Client: My target is NADH dehydrogenase [ubiquinone] 1 alpha subcomplex assembly factor 3, from Betaproteobacteria. The site spans helices, strands and adjoining loops, and my binder is an antibody Fv.

Target: MKFHLIQSDNKNLITGYDLNWVEVNQTRHESSLIMTSDRLFPEWSVKTINDIKENSFEAIESLDIEIILLGTGNTQQHLEPRLLEYFSKKNIAIESMSNQSACRTYNILANEERKVLLALML

Starting design: VH: QVQLVQSGAEVKKPGASVKVSCKAFGYTSFIATIHWVRQAPGQGLEWVGWIILDDGDTNYAQKFQGRVTMTRDTSISTAYMELSRLRSDDTAVYYCARREFLKYYFSIWGQGTMVTVSS VL: DIQMTQSPSSVSASVGDRVTIACRASESIYFFLNWYQQRPGKAPQLLIYAADKLFSGVPSRFSGSGSGTDFTLTINSLQPEDFATYYCQQYAGSAMTFGGGTKLEIK

Predicted complex (target, then binder):
């Protein structure tokens, strides 16, 4: 899927996606990644929901984030309750969904200037 | 403000199928999830499953695996639950409930659809 | 699936009374527990989410507490409209499950 975005003023936006890749500002990525509107962490070690460990979100702990969109691959995978509790205590909402839903939702929230983080498992 | 309106009551024979609709009115986010919950006469609430409206992904309670199918038509803001090979103990009121994005509760419920299975 | 056990199954009380209703999960659900009220012939309505957070528009006489496996709904100073059935519901597991319900009847 390719998006025709009408703006791109220094924001990281999803410009395309498929089963095995995501395109950030027209640059293709084939490995798991984390991104916000101004940061990109293109080699995230988590490939499936079972790979999530205590330090999987270490790189983003200093970022000002209110929402995490967790893309769990082709289908939604259930978010482990411990992870939901961890972020809830930090006043960070987290929602798991398919990668395609996460990509679409991210662009909407980023364009609304929400403090959103996208984490994709590729 | 979202309202959910369900299709009307159904009377079915054992072995038949029923398809219940749940139409949303008002502004809705495409990233919501519709849950189906049933209640047999005089009994408690029983979760049947959910469908994610954006991509149609589903999750069913194990009790209903193989007999339930949930679908949606986003062009008319409608979700469906179809239950096949009906038995008398499927007699219940079937509710749809909407879970909003980033919320972990059902704040919006349909009015319920009575499904009666009798010979 | 995570089993939710409510107690008591019914309780009789008078207007003005304080009532507590218990809900127990078969495994830890952290604070991911909701409480619903259902009046006869009506769909359930949300009262409490995340164990202790009052939903918008719900009277402050309702409160929730607990975490892990043991949870309580408390209704202070019962009003006539509070005579209904109450359900707990967990959101920790992949299957959402409800408690068996507690019917609150006027004495």
């Amino acid at each position: 899927m390719k998006f025709h975005l009408i703006q791109s003023d220094n924001k990281n936006l999803i410009t395309g996606y498929d089963l095995n890749w995501v395109e950030v500002n027209q640059t293709r990525h084939e490995s798991s990644l984390i991104m916000t509107s101004d940061r990109l962490f293109p080699e995230w070690s988590v490939k499936t929901i079972n790979d999530i460990k205590e330090n999987s979100f270490e790189a983003i702990e200093s970022l000002d984030i209110e929402i995490i969109l967790l893309g769990t691959g082709n289908t939604q995978q259930h978010l482990e309750p411990r992870l939901l509790e961890y972020f809830s205590k930090k006043n960070i909402a987290i929602e798991s969904m398919s990668n395609q839903s996460a990509c679409r939702t991210y662009n909407i929230l980023a364009n609304e200037e929400r403090k959103v983080l996208l984490a994709l498992m590729l | 403000q979202v309202q959910l309106v369900q299709s009307g009551a159904e009377v079915k024979k054992p072995g038949a199928s029923v398809k219940v609709s749940c139409k949303a009115f008002g502004y809705t986010s495409f990233i919501a999830t519709i849950h189906w919950v049933r209640q047999a006469p005089g009994q408690g609430l029983e979760w049947v499953g959910w469908i994610i409206l954006d991509d149609g992904d589903t999750n069913y309670a194990q009790k209903f695996q193989g007999r339930v199918t949930m679908t949606r038509d986003t062009s008319i803001s409608t979700a469906y639950m179809e239950l096949s090979r009906l038995r008398s103990d499927d007699t219940a009121v079937y509710y749809c409930a909407r879970r909003e994005f980033l919320k972990y509760y059902f704040s919006i419920w349909g009015q319920g659809t009575m499904v009666t299975v009798s010979s | 699936d995570i089993q939710m056990t409510q107690s008591p199954s019914s309780v009789s009380a008078s207007v003005g009374d304080r009532v507590t209703i218990a809900c127990r999960a078969s495994e830890s659900i952290y604070f991911f527990l909701n409480w619903y009220q259902q009046r006869p012939g009506k769909a359930p309505q949300l009262l409490i989410y995340a164990a202790d957070k009052l939903f918008s528009g719900v009277p402050s006489r309702f409160s929730g507490s607990g975490s892990g496996t043991d949870f309580t709904l408390t209704i202070n100073s019962l009003q006539p409209e509070d005579f209904a059935t109450y359900y707990c519901q967990q959101y920790a597991g992949s299957a959402m499950t409800f408690g068996g319900g507690t019917k609150l009847e006027i004495k």

Consultant: All structures and binding changes here are computed predictions, not laboratory measurements. Numbering runs sequentially along each chain. Binder residues are marked heavy or light, and unmarked residues are the target's. The template is the best design so far.

Client: Is heavy F101→Q with light S94→N favourable? The CDR-H3 phenylalanine rests against L69, E95, T105 and L109, and the CDR-L3 serine against H78.

Consultant: No, it is predicted to be strongly unfavourable. No reliable binding arrangement emerges. Polar glutamine may suit that partly greasy patch poorly, but either swap could be responsible.

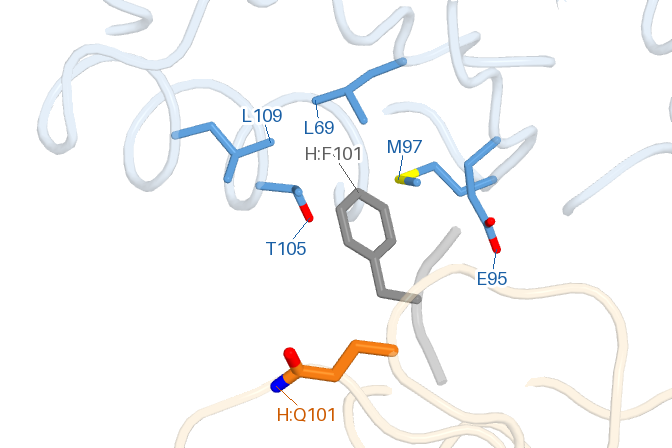
Heavy F101→Q overlaid on the template's pose, with the old side chain gray, the new orange, and target L69, E95, T105 and L109 blue. Here and below, any dashes link polar atoms that lie close in one sampled model; only those that persist from model to model count as bonds in the text.

Client: Would heavy Y104→M with light G93→E beat the template? The CDR-H3 tyrosine touches L84 and hydrogen-bonds to the I94 backbone, while the glycine grazes H78.

Consultant: Probably not; it is expected to fall far short. Its placement is uncertain. Methionine cannot donate that hydrogen bond, and glutamate may crowd CDR-L3.

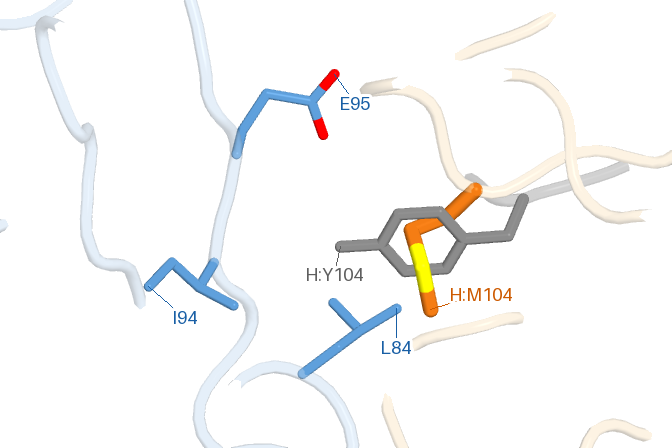
Heavy Y104→M beside target L84, I94 and E95.

Client: Predict how heavy F101→L with heavy F106→L affects complex formation. The first ring covers L69, E95, T105 and L109; the second has no stable contact.

Consultant: Complex formation is predicted to be favoured, so both swaps enter the template. Heavy L101 keeps only E95 and T105, and heavy L106 stays off the target. The contacts don't explain the gain, though smaller side chains might help CDR-H3 settle.

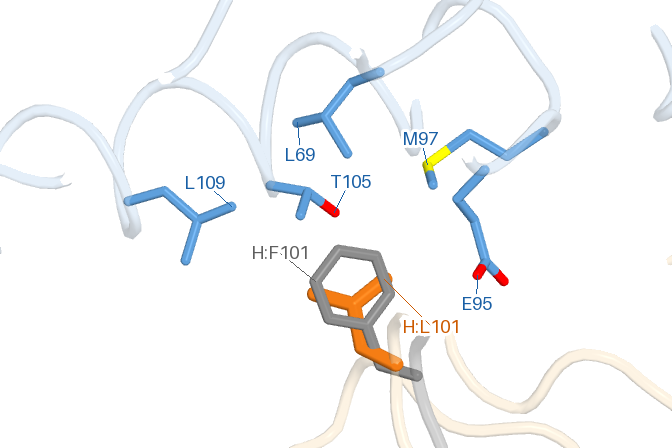
Heavy F101→L among target L69, E95, T105 and L109.

Client: Are heavy L102→I, heavy Y104→D and light F31→S favourable together? The leucine touches I67 and A93, and its backbone bonds to E95. The tyrosine bonds to I94, and the CDR-L1 phenylalanine meets E85 and S88.

Consultant: No, the prediction is very unfavourable, with no dependable pose. Aspartate is probably too short to reach I94, and it brings negative charge near E95.

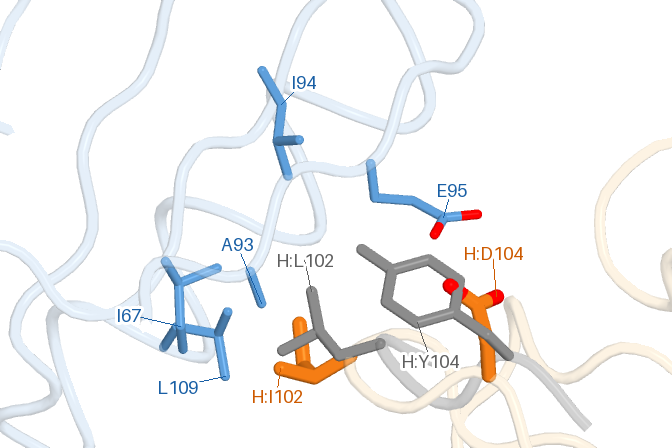
Heavy L102→I and Y104→D near target I67, A93, I94 and E95.

Client: If built, would heavy F30→L with heavy D54→L do better? The CDR-H1 ring touches I108, while the CDR-H2 aspartate bonds to S101 and forms a salt bridge with R104.

Consultant: Probably not; variant and template are computed to be about even. Heavy L30 loses its contact, but heavy L54 lies against R104, T105 and I108. That packing may offset the lost polar bonds. Neither swap is kept.

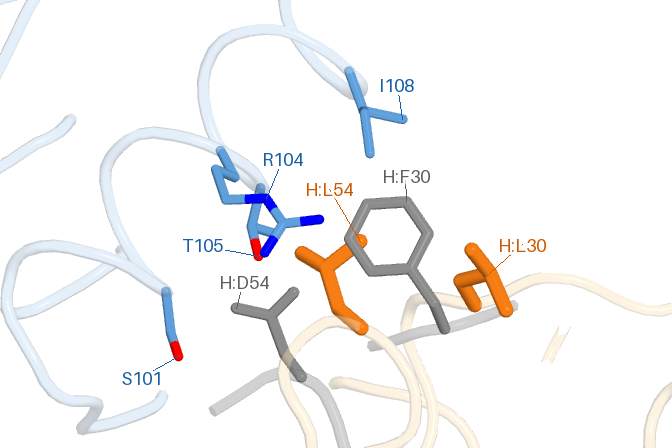
Heavy D54→L and F30→L near target S101, R104, T105 and I108.

Client: What do heavy L102→D and heavy Y104→A do to complex formation? The leucine contacts I67, A93 and E95, and the tyrosine bonds to I94.

Consultant: It is predicted to be heavily disfavoured, and the antibody has no convincing placement. Plausibly, a charge fits badly against nonpolar I67 and A93, while alanine gives up the bond to I94.

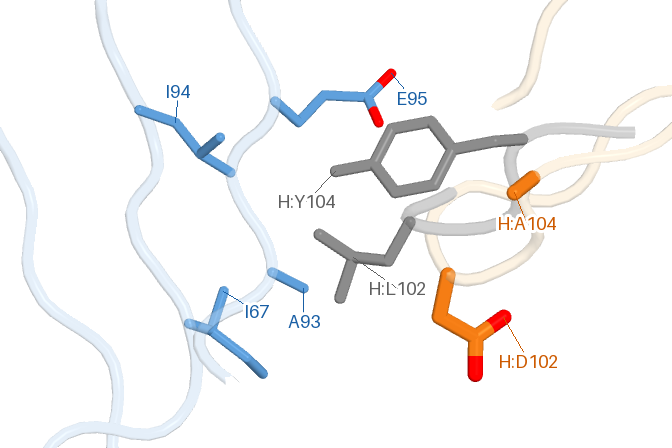
Heavy L102→D and Y104→A overlaid on the template's pose, by target I67, A93, I94 and E95.

Client: Is heavy I31→L with light F31→S a favourable change? The isoleucine touches T105, and the ring touches E85 and S88.

Consultant: Yes, it is predicted to be favourable, and both carry forward. Heavy L31 reaches I108 as well as T105, while light S31 only brushes E85. The gain could come from broader helix packing or from removing a greasy ring from polar surroundings.

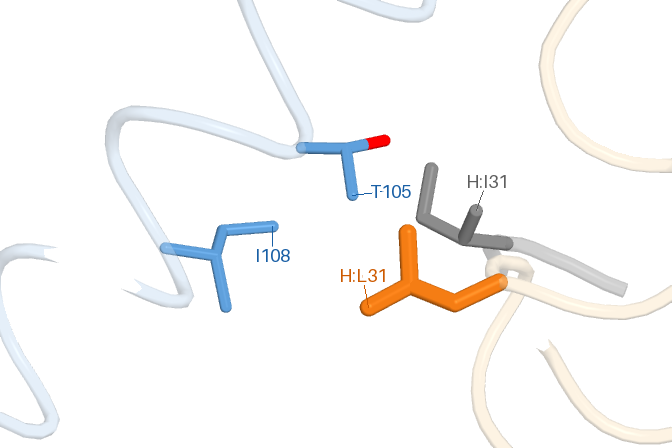
Heavy I31→L beside target T105 and I108.

Client: Would heavy D54→W, heavy D57→S and light F32→N outdo the template? The first aspartate engages S101 and R104, the second T75 and the Q76 backbone. The ring covers P81, L84 and E85.

Consultant: Probably not; the variant is modelled as far weaker, with no trustworthy pose. Tryptophan may crowd its helix, and the smaller residues may surrender contacts, but their effects can't be separated.

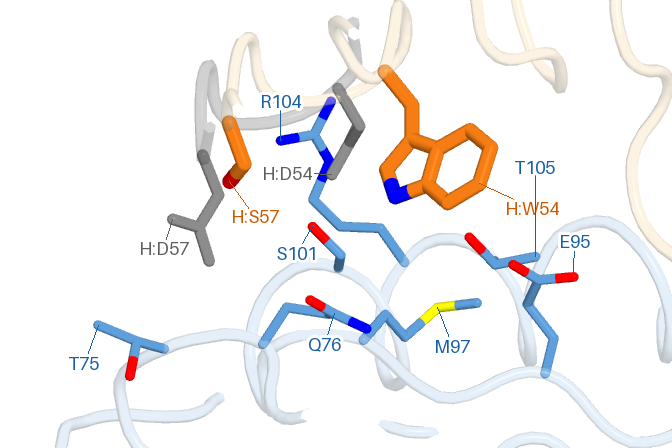
Heavy D54→W and D57→S near target T75, Q76, S101 and R104.

Client: Predict complex formation with heavy R99→K, light Y30→R and light A92→G. The arginine pairs with E95, and the tyrosine lies on P81, R82 and E85. The alanine touches P81, and its backbone bonds to H78.

Consultant: It is predicted to be strongly disfavoured. Heavy K99 keeps the salt bridge. Light R30 gains one with E85 but sits near positive R82, and light G92 keeps H78 but loses P81. Repulsion and lost packing may outweigh the new bridge.

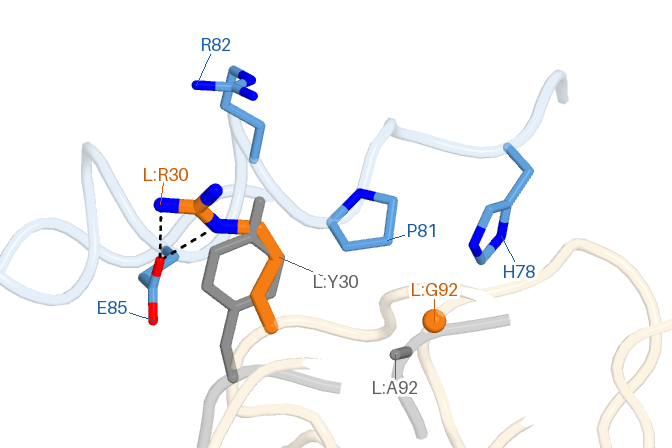
Light Y30→R and A92→G by target H78, P81, R82 and E85.

Client: Are light Y30→E, light F32→V and light A92→T favourable? All three originals touch P81. The tyrosine also meets R82 and E85, the phenylalanine L84 and E85, and the alanine H78.

Consultant: No, they are computed to be very unfavourable. Light E30 keeps its neighbours, but light V32 loses E85 and light T92 loses the H78 bond. Some CDR-H2 contacts also vanish, suggesting a poorer fit across the site.

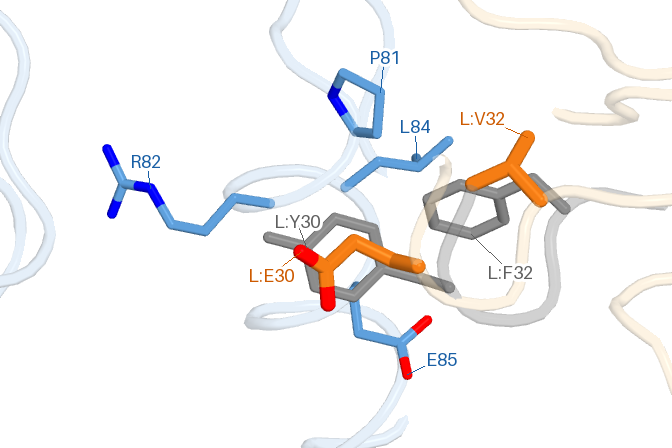
Light Y30→E and F32→V against target P81, R82, L84 and E85.

Client: Would heavy D54→T with light Y30→F beat the template? The aspartate holds S101 and R104; the tyrosine covers P81, R82 and E85.

Consultant: Probably not; it is expected to fall short. Light F30 packs much as before. Heavy T54 bonds to S101 and, through its backbone, R104, but the salt bridge goes. That loss, without leucine's compensating packing, may matter, as may the missing tyrosine hydroxyl.

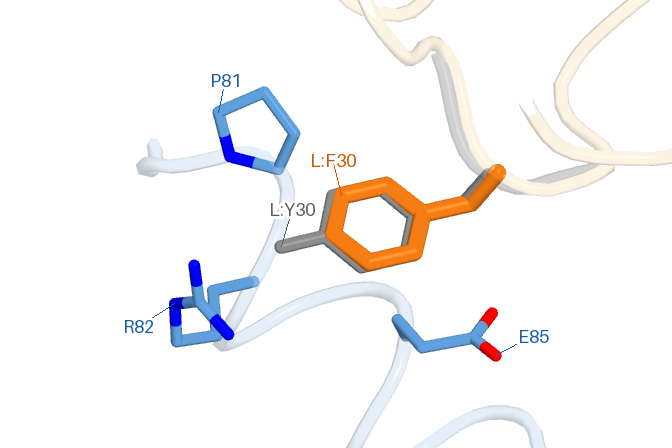
Light Y30→F beside target P81, R82 and E85.

Client: How does complex formation respond to heavy F30→T, heavy I52→F and light M96→L? The phenylalanine now grazes I108, the CDR-H2 isoleucine touches Q76, and the methionine has no lasting contact.

Consultant: It is predicted to be favoured, making this the template. Heavy F52 rests on M97, and the light S94 backbone gains a bond to H78. Neither heavy T30 nor light L96 makes steady contact. Aromatic packing on methionine is a plausible benefit, though no variant isolates it.

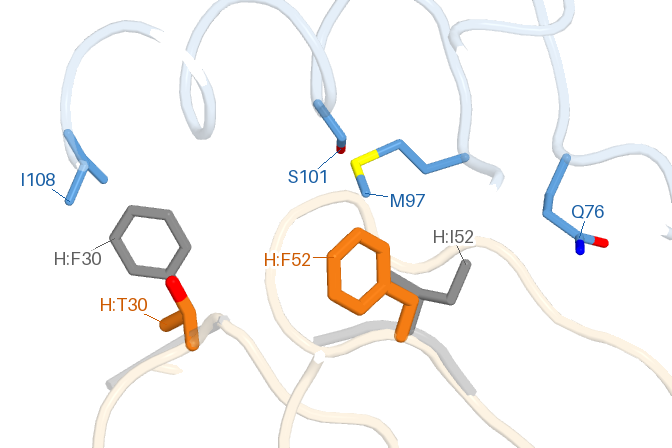
Heavy I52→F and F30→T near target Q76, M97, S101 and I108.

Client: Is heavy D54→A with heavy Y104→A favourable? The aspartate engages S101 and R104, and the tyrosine L84 and I94.

Consultant: No, it is predicted to be unfavourable. Heavy A54 hardly reaches R104, and heavy A104 loses hold of the target. Neighbouring bonds to S98 and Q76 also disappear. Methyl groups probably offer too little in return.

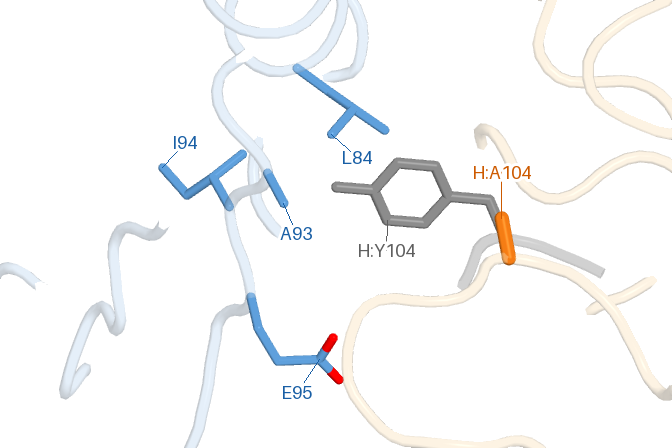
Heavy Y104→A by target L84, A93, I94 and E95.

Client: Would heavy D54→E with light G93→P bind better? The aspartate bonds to S101 and R104, and the glycine skims H78.

Consultant: Probably not; predicted binding is about level, so the template stays. Heavy E54 preserves both interactions, and light P93 meets L79 and L84. Contacts lost at T75, Q76 and S98 may cancel that gain.

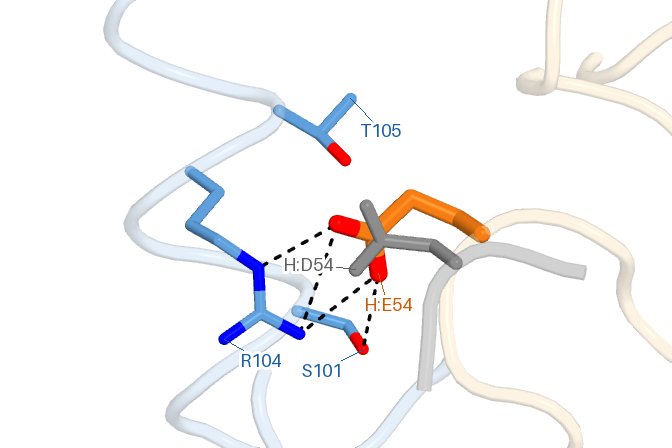
Heavy D54→E beside target S101, R104 and T105.

Client: Predict the effect of heavy R99→P with light F32→I on the complex. The arginine pairs with E95, and the ring touches L84 and E85.

Consultant: Formation is predicted to be sharply disfavoured. Light I32 contacts P81, L84 and E85, but heavy P99 loses the salt bridge, and the antibody shifts on the target. Proline may also distort CDR-H3.

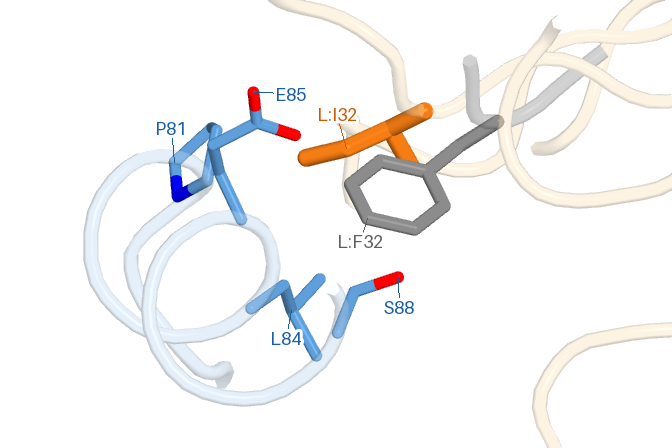
Light F32→I near target P81, L84, E85 and S88.

Client: Are heavy F52→N, heavy L101→F and light S31→Y favourable? The ring sits on M97, the leucine touches E95, and the serine has no stable partner.

Consultant: No, the prediction is strongly unfavourable. Heavy N52 trades M97 for a bond to Q76. Heavy F101 spreads over L69, E95, M97, T105 and L109, while light Y31 touches E85 and bonds to S88. Lost packing by heavy F52 and the vanished light S94 bond to H78 may outweigh these additions.

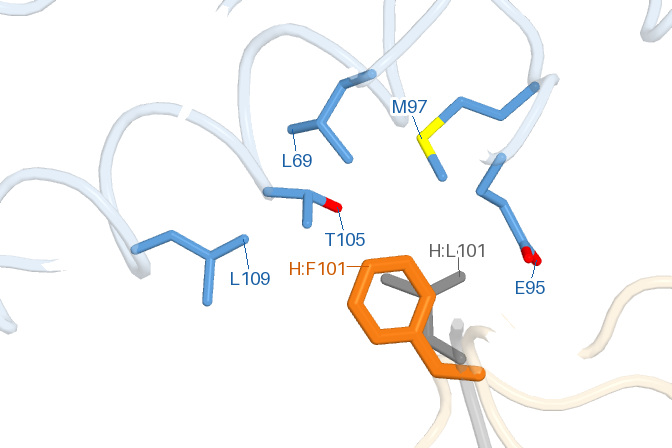
Heavy L101→F among target L69, E95, M97, T105 and L109.

Client: Would heavy S29→L with heavy Y104→R beat the template? The serine makes no steady contact; the tyrosine touches L84 and bonds to the I94 backbone.

Consultant: Probably not; they are expected to be about even, and the template stands. Heavy L29 stays off the target. Heavy R104 loses L84 but keeps the I94 bond, suggesting that a long hydrogen-bond donor matters more than a ring.

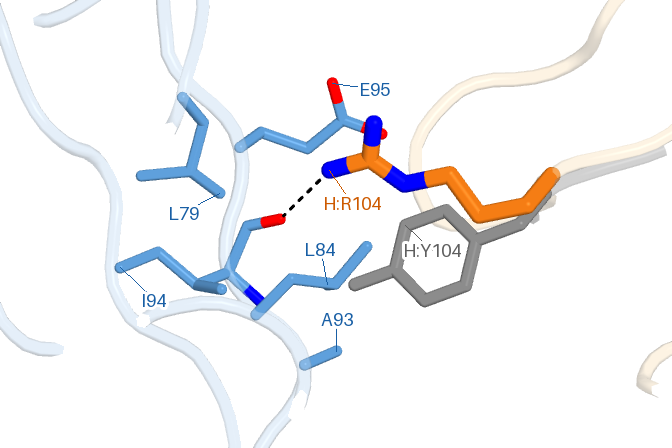
Heavy Y104→R near target L79, L84, I94 and E95.

Client: Which design is best overall?

Consultant: The current template, which is predicted to bind far better than the start and has a confidently modelled interface. It carries heavy F30→T, I31→L, I52→F, F101→L and F106→L, plus light F31→S and M96→L.

Final design: VH: QVQLVQSGAEVKKPGASVKVSCKAFGYTSTLATIHWVRQAPGQGLEWVGWIFLDDGDTNYAQKFQGRVTMTRDTSISTAYMELSRLRSDDTAVYYCARRELLKYYLSIWGQGTMVTVSS VL: DIQMTQSPSSVSASVGDRVTIACRASESIYSFLNWYQQRPGKAPQLLIYAADKLFSGVPSRFSGSGSGTDFTLTINSLQPEDFATYYCQQYAGSALTFGGGTKLEIK

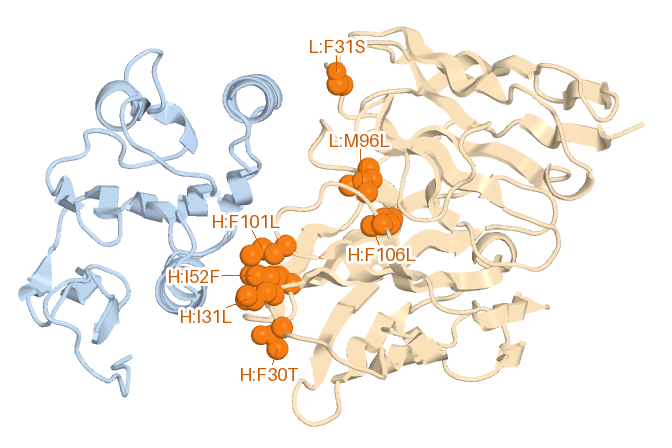
The final complex, with the target pale blue, the binder pale orange and side chains that differ from the start as orange spheres.

Client: What does this target want from a binder?

Consultant: The predictions favour a CDR-H3 anchored on the strand around E95. That means heavy R99 for the salt bridge, nonpolar heavy L102 against I67 and A93, and tyrosine or arginine at heavy 104 to reach the I94 backbone. The better designs also have leucine at heavy 31 and 101, an aromatic ring at heavy 52 on M97, and a small serine at light 31.

Heavy 54 suits an acid facing R104, though leucine packing may substitute. Heavy D55 and D57 supply nearby hydrogen bonds. Light Y30 and F32 lay rings along the helix bearing E85, while the CDR-L3 backbone holds H78.

The predictions argue against short side chains at heavy 104, charge at heavy 102 or light 30, glutamine at heavy 101, proline at heavy 99, and bulk added merely for more contact. Because the swaps come in groups, each of these preferences remains an inference.